The binder covers a surface of a bacterial GntR family transcriptional regulator formed by the extended N-terminal segment, the helix that follows it, and helical stretches nearer the C-terminus. This surface mixes exposed backbone with hydrophobic and polar side chains. All structures and binding effects described here are computed, not measured.

Target sequence: MLIIVDPHSGVPVYRQLMDQIKFHITTGLLKPGDELPSTRTLSSELGVNPMTISKAYSFLEREDVVERRPGRPLVVKSLPGETIKDKKMDQLKESLSSTVTMVKQLGIEYEEALKTFRELLEDKSDATAHYKEDDK

Starting binder sequence: SKELEKLKRKAKRALEKVAKTGSKRDAKQAKELMKYIKEAESKEIVEKYIGFIEYLANYSGYNFRFAKKLIKILKEQ

Predicted starting complex, target first:
């Protein structure tokens, strides 16, 4: 399970863990039936206190994206497609909230903000886009 | 496939550069991500790993120096 921890990011480590694991679940890098590492294993790999990992795992369980089983690792739940869509929209809204605040503070007009967002969505300059053009 | 190997080579070069020019943490994270890139069986999986790093690099409330550095180098290649 790929996790990138930055103690200096300005975000509590347990939040970094739970947000990244949710992102993997909603994007399909973690699939239904996949087991999460033990808190000890992940603590050793990341250099993070096991209690911090346990906290992140408890939040994931409360959000019903993983299931606890007696004497077994946490497992990624199989969720209905509508539930997955709702979680994706929540992730999007959370990501956009500070951007919306910035738009308001900069006094950017509503229609210009929408136009800018549309242009960014249509832009193919992401980190992988140019590989597709070279494979003619 | 040809596309998969080309994408892996580009990711590998960027990760190697991050490892050489970054902190000890950056080097450790680059080595860890390199394992996932090498083991990826499809272009889609590699793209999901890069997309995850891009998410961290641009996500509001996160200041992930490793992710920002890696994405900058990938876009420059």
């Amino acid at each position: 399970m790929l996790i990138i921890v930055d103690p200096h990011s300005g975000v509590p480590v347990y939040r970094q863990l739970m947000d990244q694991i949710k992102f993997h679940i909603t994007t399909g890098l973690l699939k239904p039936g996949d087991e999460l590492p033990s808190t000890r294993t992940l603590s050793s790999e990341l250099g993070v206190n096991p209690m911090t990992i346990s906290k992140a795992y408890s939040f994931l369980e409360r959000e019903d994206v993983v299931e606890r089983r007696p004497g077994r690792p946490l497992v990624v739940k199989s969720l209905p497609g509508e539930t997955i869509k709702d979680k994706k929209m929540d992730q999007l809204k959370e990501s956009l909230s500070s951007t919306v605040t910035m738009v308001k503070q900069l006094g950017i007009e509503y229609e210009e903000a929408l136009k800018t967002f549309r242009e960014l969505l249509e832009d193919k300059s992401d980190a992988t886009a140019h590989y597709k053009e070279d494979d003619k | 496939s040809k596309e998969l190997e080309k994408l892996k080579r580009k990711a590998k070069r960027a990760l190697e550069k991050v490892a050489k020019t970054g902190s000890k943490r950056d080097a450790k994270q680059a080595k860890e991500l390199m394992k996932y890139i090498k083991e990826a069986e499809s272009k889609e999986i590699v793209e999901k790993y890069i997309g995850f790093i891009e998410y961290l690099a641009n996500y509001s409330g996160y200041n992930f120096r490793f992710a920002k550095k890696l994405i900058k180098i990938l876009k420059e290649q």

The starting binder has four helices. Helix 2 follows target residues M1 to P7, helix 3 lies against target Q20, F23, H24 and L29, and the loop after it reaches target S9, V11 and D19. Each mutant is compared with the template, the best design up to that point, and its swaps are kept only if it comes out ahead.

K10I in helix 1 with Y36V in helix 2 is predicted to impair binding severely. In the template, K10 only grazes target Y131, while Y36 rests on target M1 and L2 and hydrogen bonds to the M1 backbone. The mutant has no reliable pose. Valine may be too short to replace the ring, although K10I could contribute.

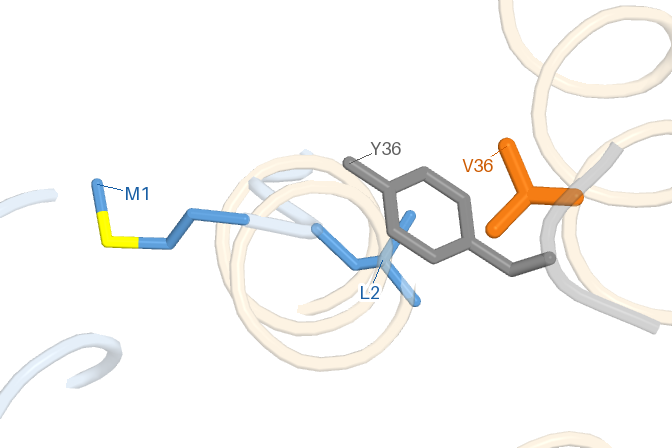
Y36V near target M1 and L2, with the mutant laid onto the template's pose (old side chain gray, new one orange, target residues blue). Only one of the repeated predictions is pictured each time, with dashes for its possible hydrogen bonds; the text follows the consensus of the predictions, so the two can differ.

With Y49F in helix 3 and L74F in helix 4, computed binding goes down. Y49 lies against target L2 and L29, but phenylalanine keeps only L2, and F74 lacks leucine's contact with target A127. Elsewhere, binder L33 shifts from target L2 to I4 and Y36 loses its backbone hydrogen bond, suggesting a wider rearrangement.

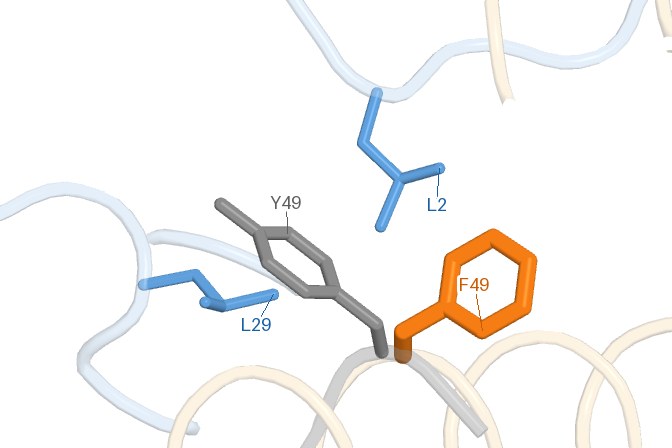
Y49F beside target L2 and L29.

The helix 3 pair E54D and L56V comes out behind in the prediction. Both swaps shorten a side chain. Position 54 is marginal before and after, whereas L56 spans target I4 and Q20 and valine reaches only Q20. Lost hydrophobic packing on I4 is the likelier cause.

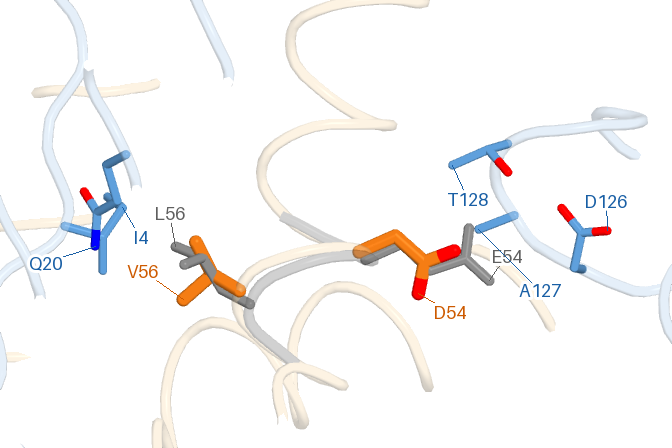
L56V and E54D with target I4, Q20, D126, A127 and T128.

Y49R in helix 3, combined with S60A in the following loop, is predicted to impair binding. Arginine retains target L29 but gives up L2, a leucine probably better served by a ring than by a charged group. Alanine also removes the serine's hydrogen bond to target S98, so the cause is not isolated.

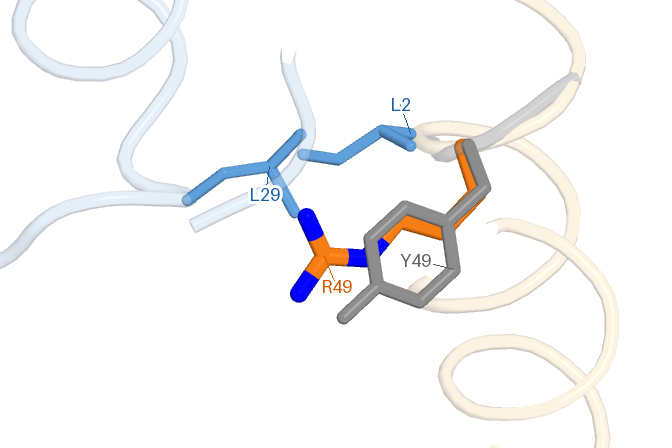
Y49R beside target L2 and L29.

Y36F in helix 2 and E47K in helix 3 leave computed binding about the same. F36 still covers target M1 and L2 without the hydrogen bond, suggesting that the ring matters more than its hydroxyl. Position 47 stays against target T128 despite the charge reversal.

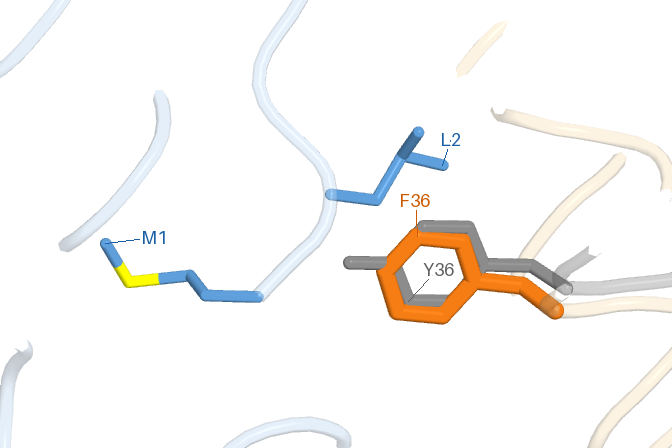
Y36F beside target M1 and L2.

The mutant carrying L7F in helix 1 and E47T in helix 3 comes out level in the prediction. Phenylalanine takes over leucine's contact with target Y131, and threonine keeps target T128 while adding K132. Helix 3 also gains packing on target A127 and Y131, with no evident benefit.

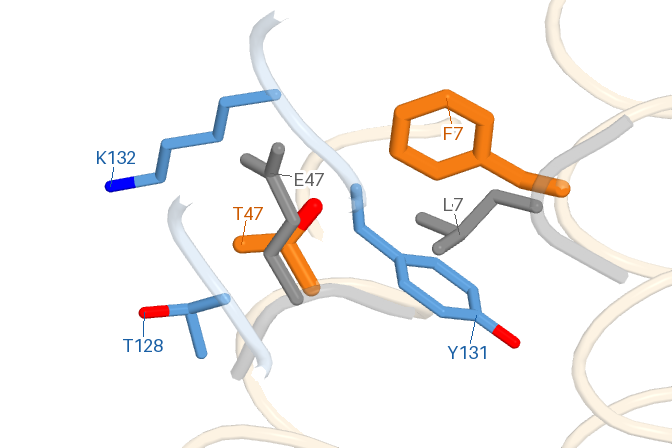
E47T and L7F with target T128, Y131 and K132.

Y59M and S60E, neighbors in the loop after helix 3, are predicted to improve binding. Hydrogen bonds from Y59 to target E94 and from S60 to target S98 both disappear. M59 only brushes target D19, and E60 has no persistent partner, so the contacts do not explain the gain. Both swaps enter the template.

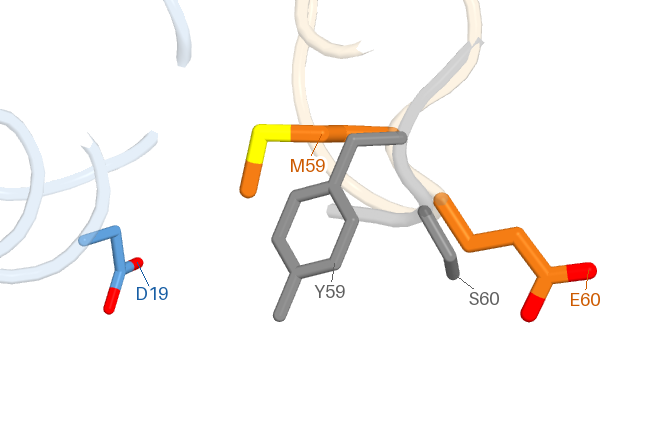
S60E and Y59M near target D19, with the earlier binder laid onto the mutant's pose.

Computed binding goes down with K48I and Y49F in helix 3. Isoleucine keeps target L29 but cannot supply lysine's hydrogen bond to the target T27 backbone, and F49 again holds L2 without L29. Either loss could loosen the binder where the target's helix runs into a loop.

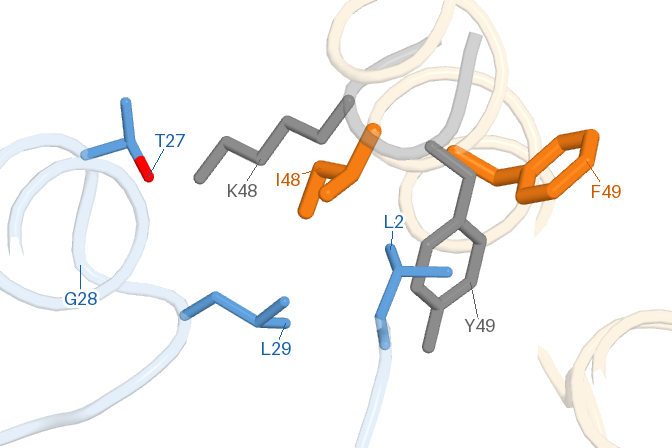
K48I and Y49F with target L2, T27, G28 and L29.

R25W in helix 2 together with I53F in helix 3 comes out behind in the prediction. Tryptophan trades arginine's contact with target P7 for I4 and D6, and F53 presses on target L2 and I4, where isoleucine only skims I4. Binder Q29 and Y36 lose hydrogen bonds to the target backbone, so the added bulk may displace the N-terminal segment.

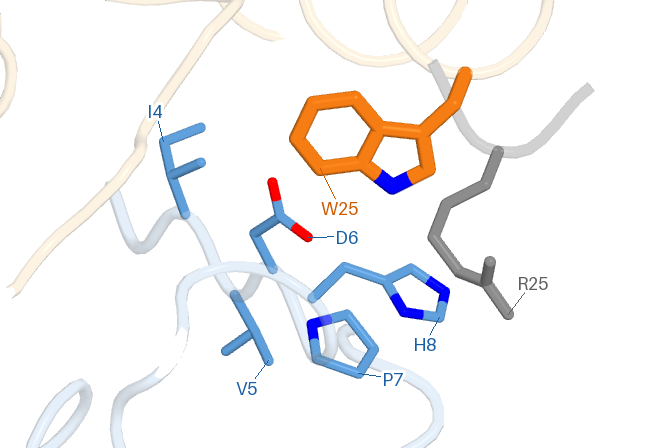
R25W alongside target I4 through H8.

With E32K in helix 2 and F64M in the loop before helix 4, computed binding goes up. E32 has no steady partner, whereas lysine hydrogen bonds to the target I3 backbone, plausibly as a donor to its carbonyl. The flexible M64 keeps target D6 and Q16 but releases S9. Binder Q29 gains packing on target I4, and E60 a hydrogen bond to target S97. The swaps' separate effects are unknown, and both join the template.

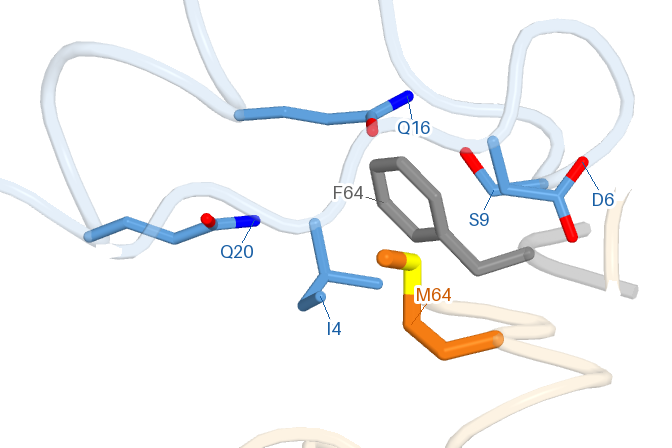
F64M among target I4, D6, S9, Q16 and Q20.

I50F and L56A in helix 3 are predicted to impair binding sharply. Position 50 moves from target T128 to Y131, and alanine loses leucine's hold on target I4 and Q20. The K32 and E60 hydrogen bonds vanish too. Binder F52 and I53 now touch I4, apparently without compensating. Read alongside L56V, this suggests that position 56 needs leucine's reach.

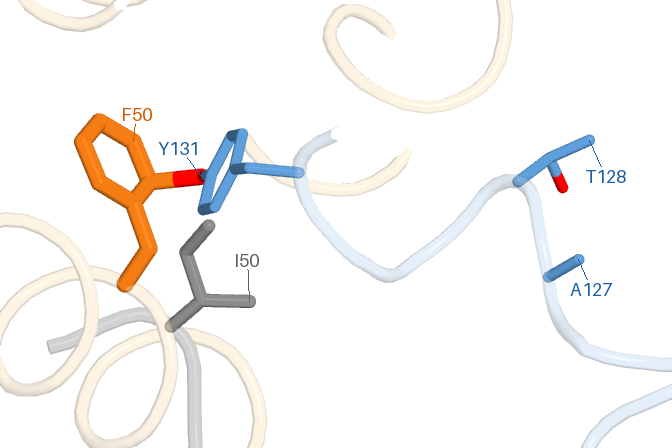
I50F near target A127, T128 and Y131.

The combination of K43P in helix 3 and Y62F in the following loop falls behind in the prediction. Without its hydroxyl, residue 62 loses the hydrogen bond to target D19, and it keeps V11 but not Q16. Nearby, N63 and R65 lose contacts with target S9 and D6. The hydroxyl may anchor this loop, although proline, which makes no steady target contact, could disturb the helix.

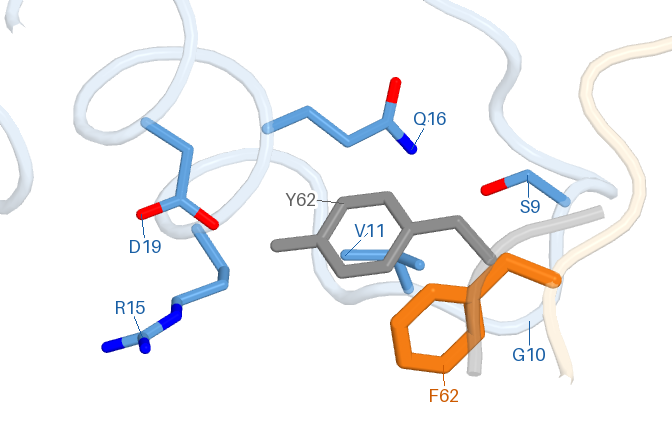
Y62F with target S9, V11, Q16 and D19.

E39K in helix 2 with R65K in helix 4 has little effect on predicted binding. Neither residue at position 39 engages the target steadily. Position 65 hydrogen bonds to target D6 through its own backbone, which lysine provides as well as arginine does.

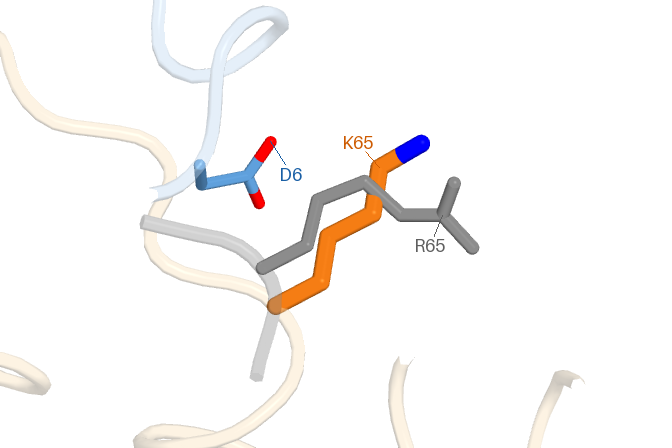
R65K beside target D6.

K10W in helix 1 and F66Y in helix 4 send computed binding down. Tryptophan lies on target A127 and Y131 but gives up the salt bridge that K10 makes with target D134 in this template. Y66 keeps target I4, though it brings a polar hydroxyl to a hydrophobic contact. The E60 and R65 hydrogen bonds are also lost, and neither swap can be singled out.

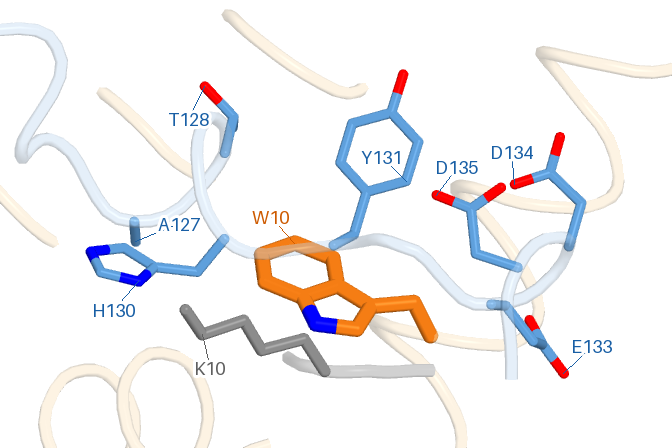
K10W near target A127, Y131 and D134.

For E47L and E54K in helix 3, the prediction is essentially unchanged. Leucine removes a negative charge close to target D126 but makes only slight contact there and at T128. Position 54 switches from target A127 to Y131. Any relief of repulsion seems small or offset.

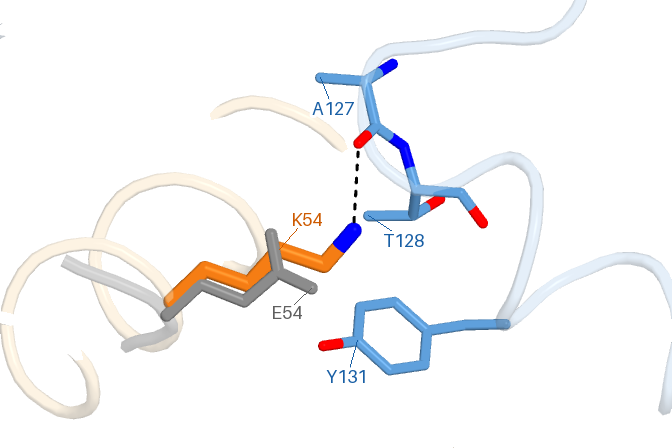
E54K with target A127, T128 and Y131.

E47Q and I50W, both in helix 3, come out about even with the template in the prediction. Both positions lose their packing on target T128, the repulsion with target D126 goes, and binder R65 gains a salt bridge to target D6. The T128 contacts therefore appear dispensable.

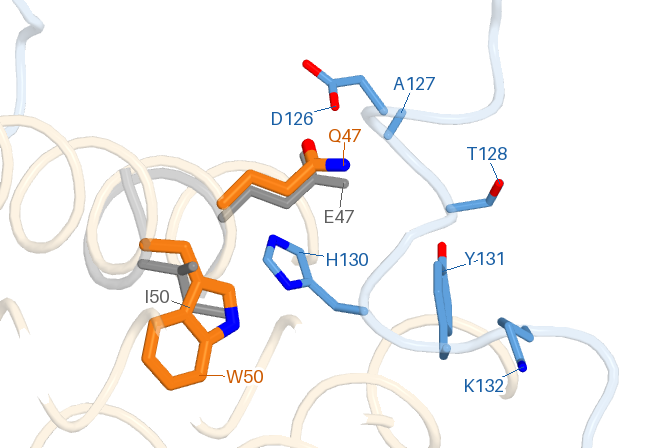
E47Q and I50W near target D126, T128 and Y131.

Computed binding holds steady with K10E in helix 1 and Y36F in helix 2. Glutamate abandons target Y131 and the salt bridge to D134, so losing that bridge is unlikely by itself to explain the K10W and F66Y result. F36 again preserves packing on target M1 and L2 without a hydrogen bond.

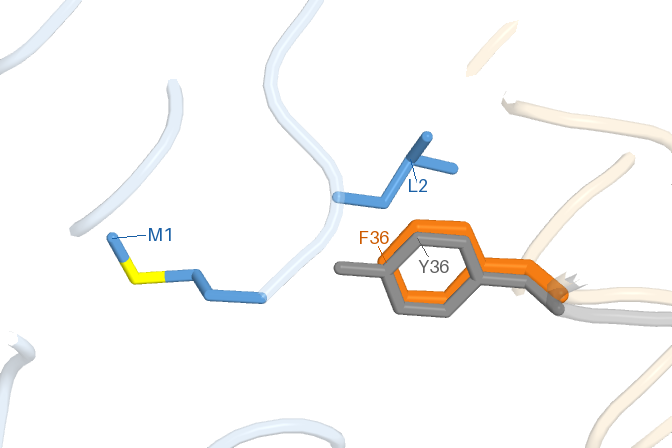
Y36F against target M1 and L2.

I50L in helix 3 paired with F66K in helix 4 comes out far behind in the prediction. Leucine shifts from target T128 to Y131, lysine loses phenylalanine's packing on target I4, and the E60 and R65 hydrogen bonds disappear. Since I50W gives up T128 without apparent cost, replacing the hydrophobic partner of I4 with a charge is the more probable cause.

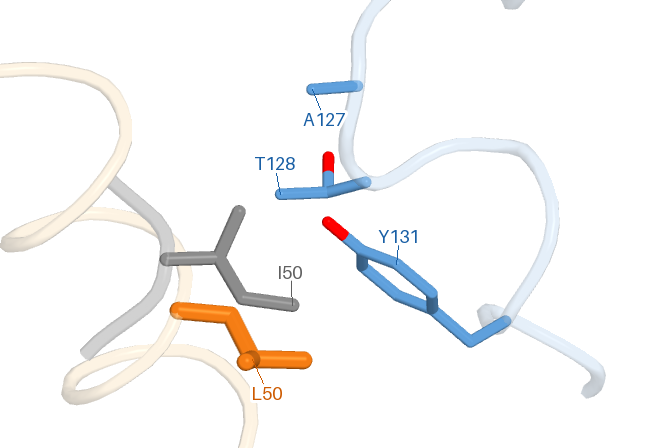
I50L near target A127, T128 and Y131.

E54I and Y55M in helix 3 make no clear difference to computed binding. Isoleucine keeps target A127, and methionine replaces the tyrosine ring against target F23, suggesting that a flexible nonpolar chain suffices there. The E60 hydrogen bond to target S97 is lost without evident penalty.

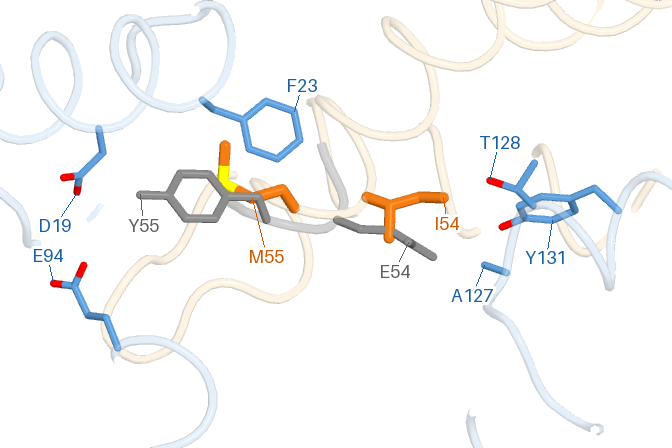
Y55M and E54I with target D19, F23, A127 and Y131.

The best design overall carries E32K, Y59M, S60E and F64M. It has a confidently modelled interface and is predicted to bind far better than the starting binder.

Final binder sequence: SKELEKLKRKAKRALEKVAKTGSKRDAKQAKKLMKYIKEAESKEIVEKYIGFIEYLANMEGYNMRFAKKLIKILKEQ

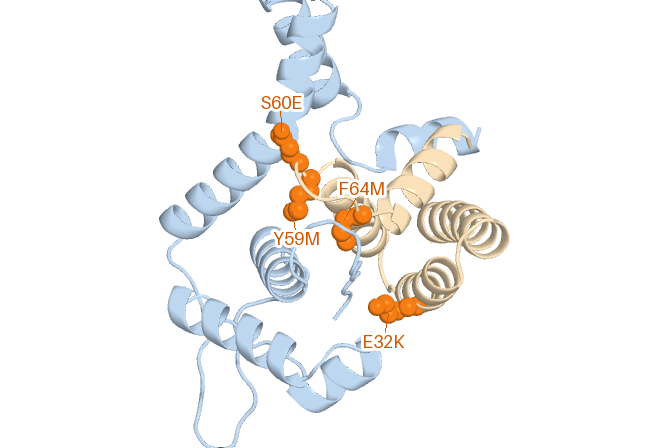
The final complex, with the target pale blue, the binder pale orange and side chains that differ from the start as orange spheres.

Because the swaps come in pairs, the preferences at single positions are inferences. The predictions chiefly favor hydrophobic cover of the target's N-terminal segment: an aromatic ring at binder position 36 on target M1 and L2, tyrosine at 49 spanning target L2 and L29, and leucine at 56 and phenylalanine at 66 on target I4. Binder F52, never varied, ties target L2 to Q20, F23 and H24.

Around this core, the predictions favor polar side chains that reach the target backbone, namely Q29 to V5, K32 to I3 and K48 to T27, along with tyrosine at 62 for target D19. Methionine at 59 and 64 and glutamate at 60 belong to the favored design, for reasons that remain unclear. Positions 47 and 54, which face the target's C-terminal region, accept varied side chains, and extra packing there brings no evident gain. The changes to avoid are smaller residues at 36 or 56, a charge at 66, added bulk at 25 and 53 together, and loss of the tyrosine at 49 or 62.